User: Which surface of isopentenyl-diphosphate delta-isomerase does this 76-residue minibinder cover?

Target: MIMSSQQEKKDYDEEQLRLMEEVCIVVDENDVPLRYGTKKECHLMENINKGLLHRAFSMFIFDEQNRLLLQQRAEEKITFPSLWTNTCCSHPLDVAGERGNTLPEAVEGVKNAAQRKLFHELGIQAKYIPKDKFQFLTRIHYLAPSTGAWGEHEIDYILFFKGKVELDINPNEVQAYKYVTMEELKEMFSDPQYGFTPWFKLICEHFMFKWWQDVDHASKFQDTLIHRC

Starting binder: MSLEDIIREIEDVIGQMRSHIRWFIRKLRSFARDGDYTMEDLRKVIRKFIRRMRKDIREMRRLIREAIREIRRLRQ

The predicted pose of the binder on its target:
């Protein structure tokens, strides 16, 4: 049941509200760019229910022992606050360097966006996460309501990176992080004290544990499909 | 959980605490430099810092309890 507009209110964090004015790349179901739309426009369930869809990415960083870096989203975030998720989830902006009309261009664009957001959210400097070591695996199409009037409807580009990184989290975006093994993550999924974003649950349910068994050769999992979840 | 796993998680919590402290110091320096802030702005930053540090401390206490339990188990 959608809450009234009176419950989408003035209690939102000012920095997070300013981020809602970022411009996303609105795409059709085949990932063809149509126009720009604000982050707010793209995350309102009213618009999502009419088919509004934007391009996004999900980054998965593994350390040298193949532990996955998780983040807990800050309570200040407007969508999916306080939930645990993969390393970094965000979207390319509709600007030069991040927009792309072909799959190779779009992959380069989301890699640029990932470097920008890894710095913004986790303080990871670009020199330690060179783009040529990012591995694009696939695209996933999903829709998930959040709370209130908010939700997510994305063509989500999956990126892997393996390497040691130094973190300096931004408390407006991230409230905690944790390196986990596959077994530790399964334990977290079973523990009701942990909540997870719907896209992370979907990715784990369909793909992640298979990919995780062979992170060093993740390129063998690459395809050009859009998996409809 | 092995003692090495517990130690690794303790190290992660230390990193989180360091990031929260750095962020707080940066905010204080920004207020001092700019002078264009309200007392409510300062209060919000202080409350956020305290809330995040309390969460970090709770997690550290949990890990210390696990470490003590594991050390006692190894002595048996």
């Amino acid at each position: 049941m959608i809450m009234s507009s009176q419950q989408e209110k003035k209690d939102y964090d000012e920095e997070q509200l300013r981020l809602m004015e970022e411009v996303c790349i609105v795409v059709d179901e085949n990932d063809v760019p149509l126009r720009y739309g604000t982050k707010k426009e793209c995350h309102l369930m009213e618009n999502i229910n009419k088919g509004l869809l934007h391009r996004a990415f999900s980054m998965f960083i593994f350390d040298e022992q193949n532990r996955l870096l998780l983040q807990q989203r800050a309570e200040e975030k407007i969508t999916f606050p306080s939930l645990w998720t993969n390393t970094c989830c965000s979207h390319p902006l509709d600007v030069a360097g991040e927009r792309g009309n072909t799959l190779p261009e779009a992959v380069e664009g989301v890699k640029n966006a990932a470097q920008r957001k890894l710095f913004h959210e986790l303080g990871i400097q670009a020199k330690y996460i060179p783009k040529d070591k990012f591995q694009f695996l696939t695209r996933i199409h999903y829709l998930a309501p959040s709370t209130g009037a908010w939700g997510e409807h994305e063509i989500d580009y999956i990126l892997f990176f393996k390497g040691k990184v130094e973190l300096d989290i931004n408390p407006n975006e991230v409230q905690a992080y944790k390196y986990v093994t596959m077994e530790e993550l399964k334990e977290m999924f079973s523990d009701p004290q942990y909540g997870f974003t719907p896209w992370f649950k979907l990715i784990c349910e369909h793909f992640m544990f298979k990919w995780w068994q062979d992170v060093d050769h993740a390129s063998k999992f690459q395809d050009t499909l859009i998996h409809r979840c | 959980m092995s003692l090495e796993d517990i130690i690794r998680e303790i190290e992660d919590v230390i990193g989180q605490m360091r990031s929260h402290i750095r962020w707080f110091i940066r905010k204080l320096r920004s207020f001092a430099r700019d002078g264009d802030y309200t007392m409510e702005d300062l209060r919000k930053v202080i409350r956020k810092f305290i809330r995040r540090m309390r969460k970090d401390i709770r997690e550290m206490r949990r890990l210390i309890r696990e470490a003590i339990r594991e050390i006692r188990r190894l002595r048996q």

Advisor: Binder helix 1 lies along the target strand from Gln175 to Tyr179, reaching target Glu184 at one end and the loop bearing Asp168, Ile169 and Pro171 at the other. Binder helix 2 also meets that loop and faces the target's acidic Glu75 and Glu76. All structures and binding effects here are computed predictions, not measurements.

User: Is the binder mutation E9Q an upgrade?

Advisor: Yes, a predicted upgrade. On helix 1, binder Glu9 forms a salt bridge with target Lys178 but sits near the negative target Glu184. Neutral Gln9 only grazes both, so relief from repulsion probably outweighs the lost bridge. This variant becomes the baseline.

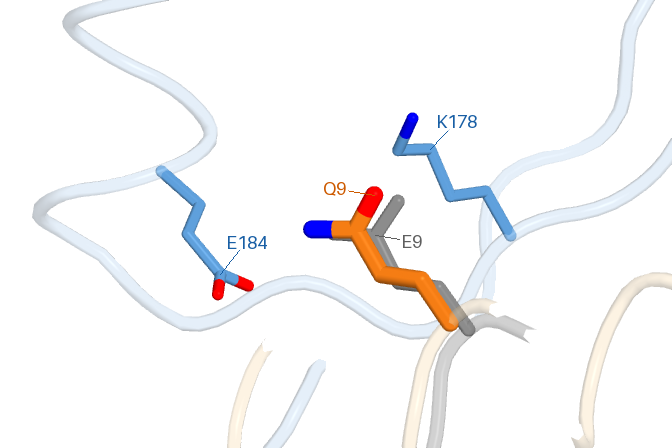
E9Q beside target Lys178 and Glu184, with the old side chain gray, the new one orange and target residues blue. Only one of the repeated predictions is pictured each time, with dashes for its possible hydrogen bonds; the text counts only contacts that most of the models share.

User: True or false: R26H would cost the binder some binding.

Advisor: True, predicted binding drops. Binder Arg26, on helix 1, pairs with target Asp168, whereas the shorter, mostly neutral histidine finds no lasting contact. Binder Arg22 and Ser19 pick up bonds to that aspartate, apparently without making up the loss. The baseline keeps Arg26.

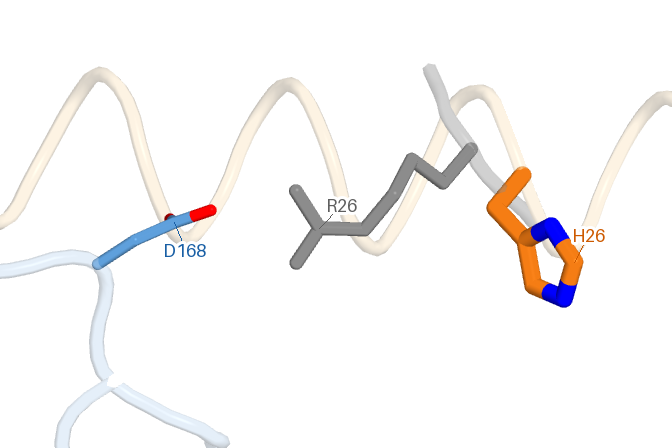
R26H with target Asp168.

User: What is the expected affinity change for the R22P variant?

Advisor: A large predicted decrease. Binder Arg22 only brushes target Leu167 and Asp168, yet with proline the binder cannot be placed reliably. Proline lacks the backbone hydrogen that helices rely on, so distortion of helix 1 is a likely cause. The baseline stands.

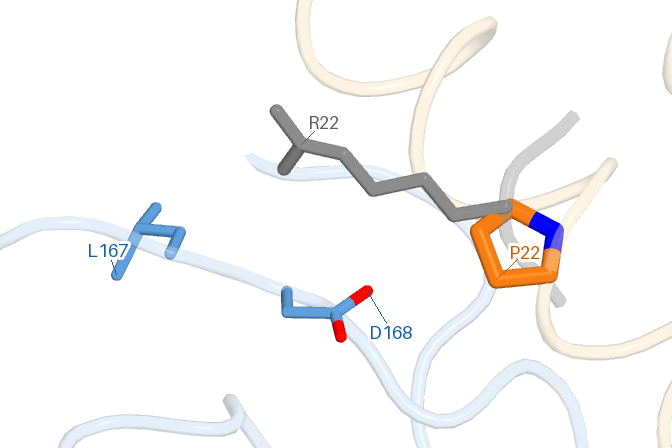
R22P with target Leu167 and Asp168.

User: Is R26P an upgrade?

Advisor: No, a predicted downgrade, and it is set aside. Binder Pro26 loses arginine's salt bridge to target Asp168 and makes no stable contact, although binder Arg22 again steps in. Proline may strain the helix, but the missing bridge is the explanation it shares with histidine.

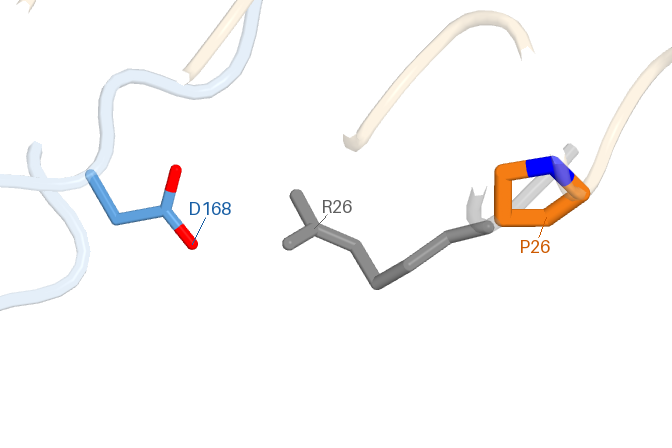
R26P with target Asp168.

User: True or false: G15Y would weaken binding.

Advisor: True, modelled binding falls sharply. Binder Gly15, on helix 1, lies just within reach of target Tyr177, and the tyrosine variant has no dependable bound arrangement. There is probably too little room for an aromatic ring, so glycine stays.

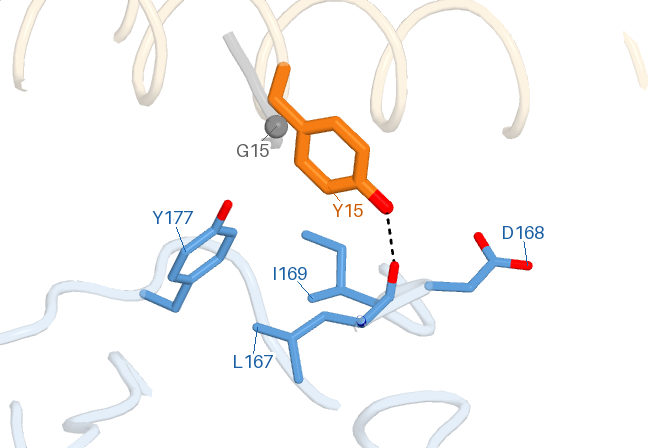
G15Y with target Leu167, Asp168, Ile169 and Tyr177.

User: What affinity change is expected for R52L?

Advisor: An increase is predicted. On helix 2, binder Arg52 bridges to target Glu76, hydrogen-bonds to the backbone of target Pro171 and rests against target Gln175. Leucine gives up the polar bonds and nestles against that proline and glutamine, suggesting that nonpolar packing suits this spot. Binder His20 also gains a hydrogen bond to the target Gln175 backbone, and binder Arg22 a bridge to target Asp168. R52L joins E9Q in the baseline.

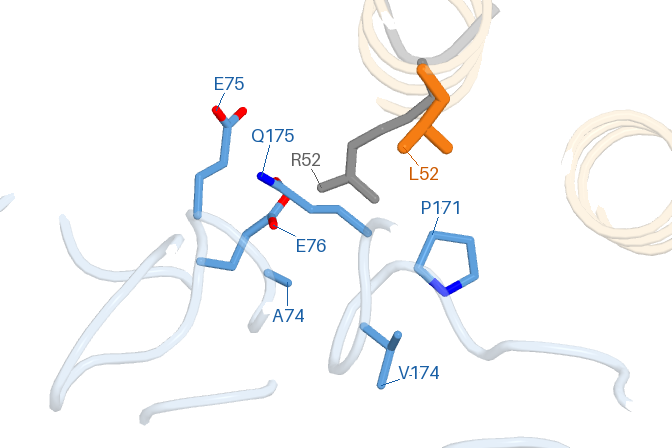
R52L with target residues including Glu76, Pro171 and Gln175.

User: Is D12F an upgrade?

Advisor: No, a large predicted downgrade. Binder Asp12, on helix 1, skims target Tyr177 and Tyr179. Phenylalanine packs against both, but binder Arg8 loses its salt bridge to target Glu184. The bulky ring may shift this end of the helix, costing more than the packing returns. The baseline keeps Asp12.

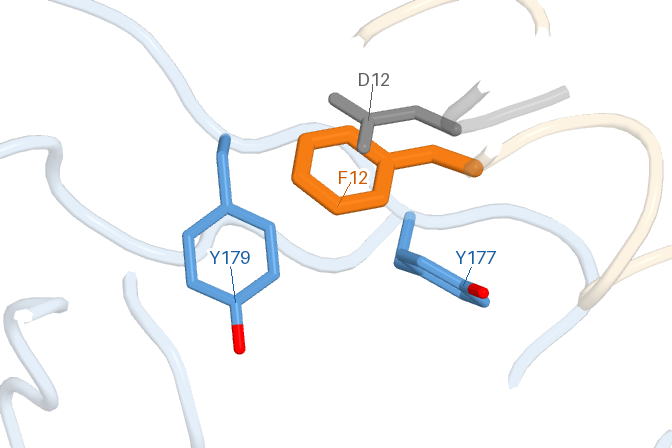
D12F with target Tyr177 and Tyr179.

User: True or false: K48D+L52I would cost some binding.

Advisor: True, a great deal in the prediction. On helix 2, binder Lys48 bridges to target Glu76 and bonds to the backbone of target Pro171, a residue that binder Leu52 also touches. The variant yields no trustworthy placement. Aspartate may repel the glutamate, and isoleucine's different branching may fit poorly, but their effects cannot be separated. Neither is kept.

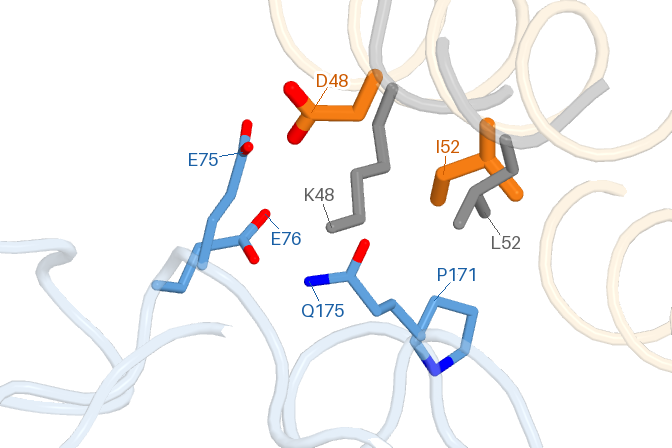
K48D+L52I with target Glu75, Glu76, Pro171 and Gln175.

User: What is the expected affinity change for R26Y?

Advisor: A computed decrease, so the baseline holds. Binder Tyr26 makes no persistent contact in place of arginine's bridge to target Asp168. Histidine, proline and tyrosine all lose that pairing and all fare worse, which suggests this position needs a long, positive side chain.

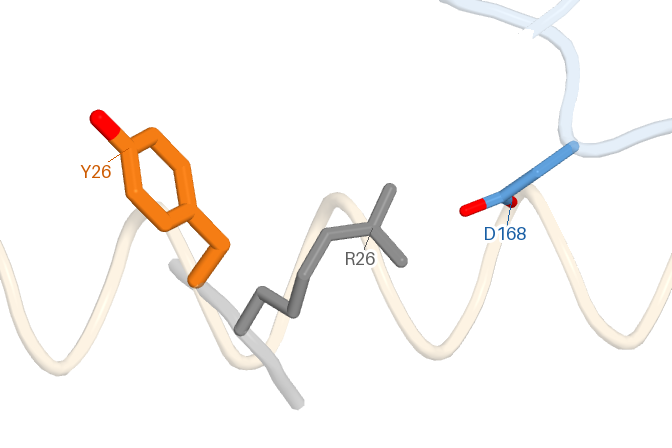
R26Y with target Asp168.

User: Is R22Y+R51H an upgrade?

Advisor: No, more of a sidegrade in the prediction. Binder Tyr22 drops arginine's bridge to target Asp168, while His51, on binder helix 2, trades a bridge to target Glu75 for packing against it. Binder Lys55 gains a hydrogen bond to target Gln72. Either those bridges matter little or the new contacts offset them. The baseline is unchanged.

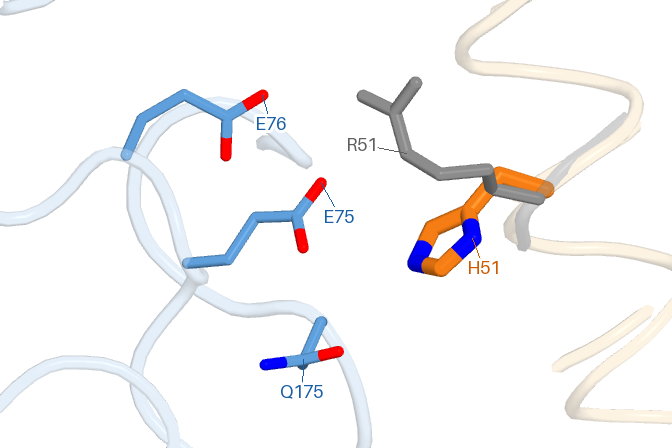
R51H with target Glu75, Glu76 and Gln175.

User: True or false: D12L+K48H would reduce binding.

Advisor: True, a large loss is predicted. Binder Leu12 presses on target Tyr179, which aspartate hardly reaches. Binder His48 keeps lysine's contacts with target Pro171, but the salt bridge to target Glu76 becomes a hydrogen bond. D12F makes hydrophobic bulk at position 12 a suspect, though this pair isolates neither mutation. Both are set aside.

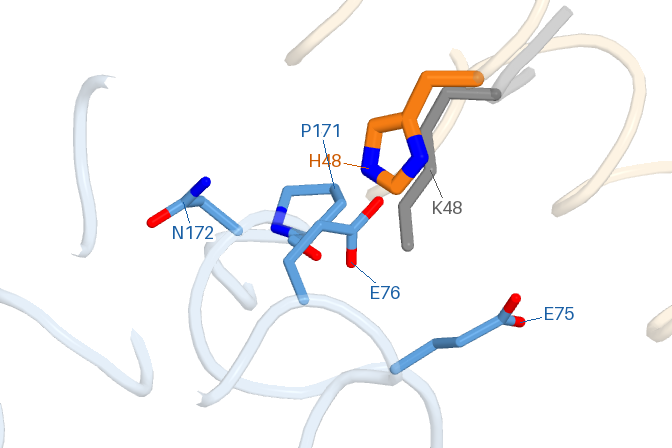
K48H with target Glu75, Glu76, Pro171 and Asn172.

User: What affinity change is expected for D5S+Q16T?

Advisor: A large predicted increase. On helix 1, binder Asp5 puts a negative charge near target Glu184, whereas serine hydrogen-bonds to it. Binder Thr16 keeps glutamine's packing against target Ala176 but gives up its packing and hydrogen bonding with target Tyr177. Binder Asp12 now settles against target Tyr177 and Lys178, and binder Gln9 bonds to that lysine. Less repulsion and a closer fit are both plausible, so neither mutation gets sole credit. Both enter the baseline.

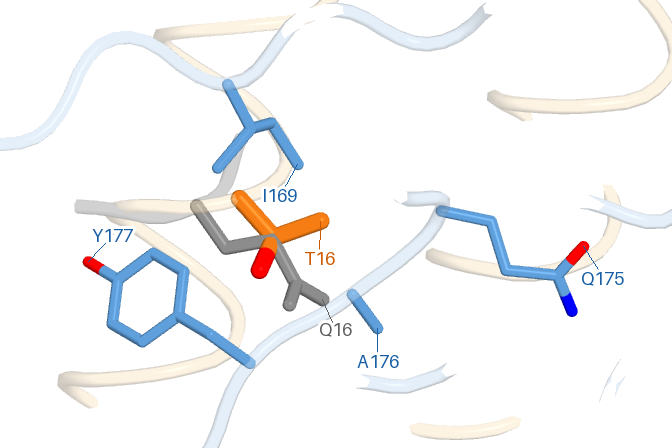
Q16T with target Ile169, Gln175, Ala176 and Tyr177.

User: Is T16R+W23Y an upgrade?

Advisor: No, a steep downgrade in modelled binding. Compared with threonine, binder Arg16 adds packing and backbone hydrogen bonding with target Tyr177. Farther along helix 1, binder Tyr23 lies against target Pro171 as tryptophan does. These local contacts do not explain the drop. Helix 2 may shift, since binder Lys55 loses its bonds to target Glu75 and Gln175, and binder Arg62 its packing against target Gln193. Neither mutation can be blamed alone, and neither is kept.

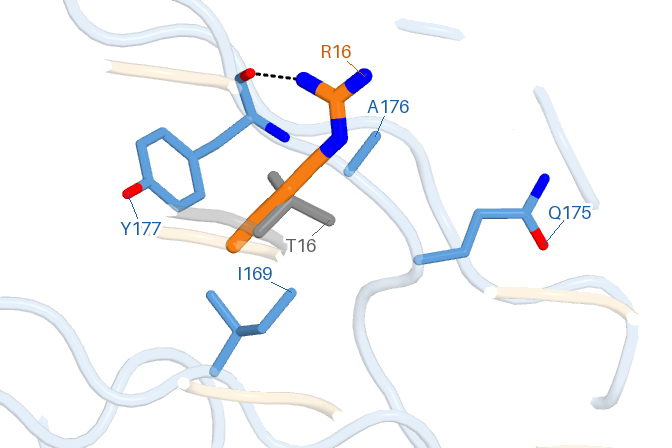
T16R with target Ile169, Gln175, Ala176 and Tyr177.

User: True or false: K48F would cost the binder some binding.

Advisor: False; predicted binding is retained. Binder Phe48 loses lysine's salt bridge and hydrogen bond but still leans on target Glu76 and Pro171. Packing may therefore matter more here than positive charge. With no clear gain, the baseline keeps Lys48.

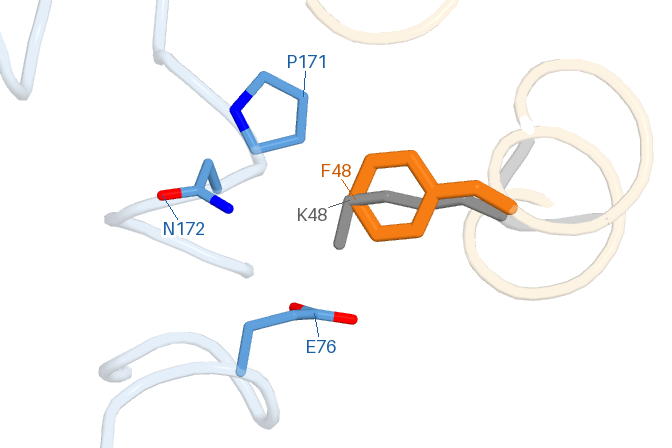
K48F with target Glu76, Pro171 and Asn172.

User: What is the expected affinity change for E59V?

Advisor: None to speak of is predicted. Binder Glu59, on helix 2, pairs with target Lys178, while valine has no steady partner. The bridge seems to add little, perhaps because water competes for both charges. The baseline stays as it is.

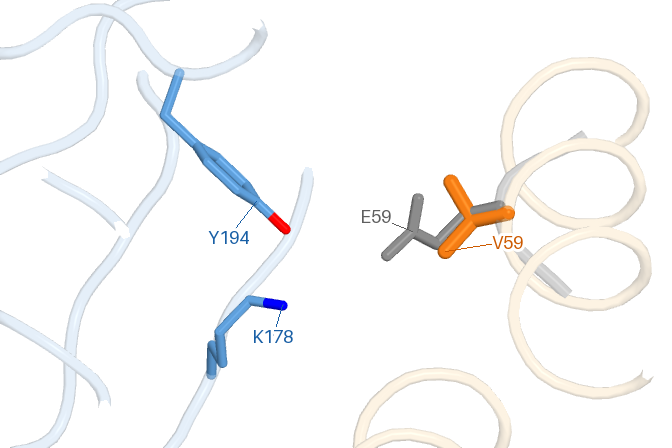
E59V with target Lys178 and Tyr194.

User: Which variant ranks highest overall?

Advisor: D5S+E9Q+Q16T+R52L, which is predicted to bind far better than the start, with a confidently modelled interface.

Its sequence: MSLESIIRQIEDVIGTMRSHIRWFIRKLRSFARDGDYTMEDLRKVIRKFIRLMRKDIREMRRLIREAIREIRRLRQ

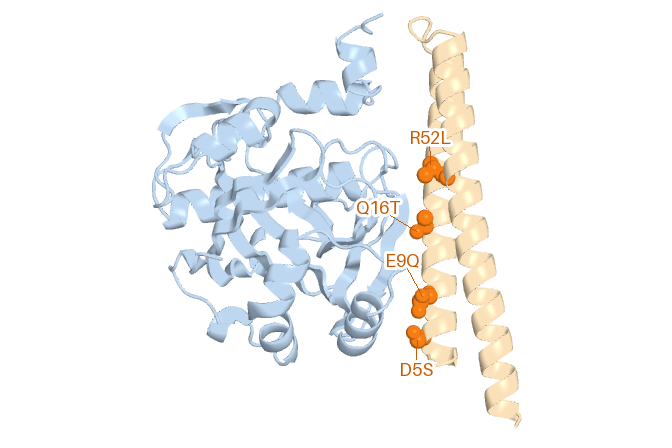
The whole complex, with the target pale blue, the binder pale orange and the side chains of D5S+E9Q+Q16T+R52L as orange spheres.

User: What does this target want from a binder?

Advisor: On binder helix 1, the predictions favor neutral polar side chains near target Glu184 and Lys178: Gln9, and Ser5 in combination with a compact Thr16 against target Ala176. They also favor a long, positive binder Arg26 facing target Asp168. Binder Arg8 bridges to target Glu184, binder Ser19 and His20 cover target Ile169, and binder Trp23 covers target Pro171, though no variant isolates their contributions.

On helix 2, they favor packing around target Pro171, with leucine at binder position 52 and either lysine or phenylalanine at 48. Binder Arg51 and Lys55 complement the target's acidic loop, but salt bridges differ in value, and those from binder positions 48 and 59 appear dispensable.

The predictions argue against proline within helix 1, a large ring at position 15 and hydrophobic bulk at 12. Less firmly, they also disfavor acidic side chains beside target Glu184 or Glu76.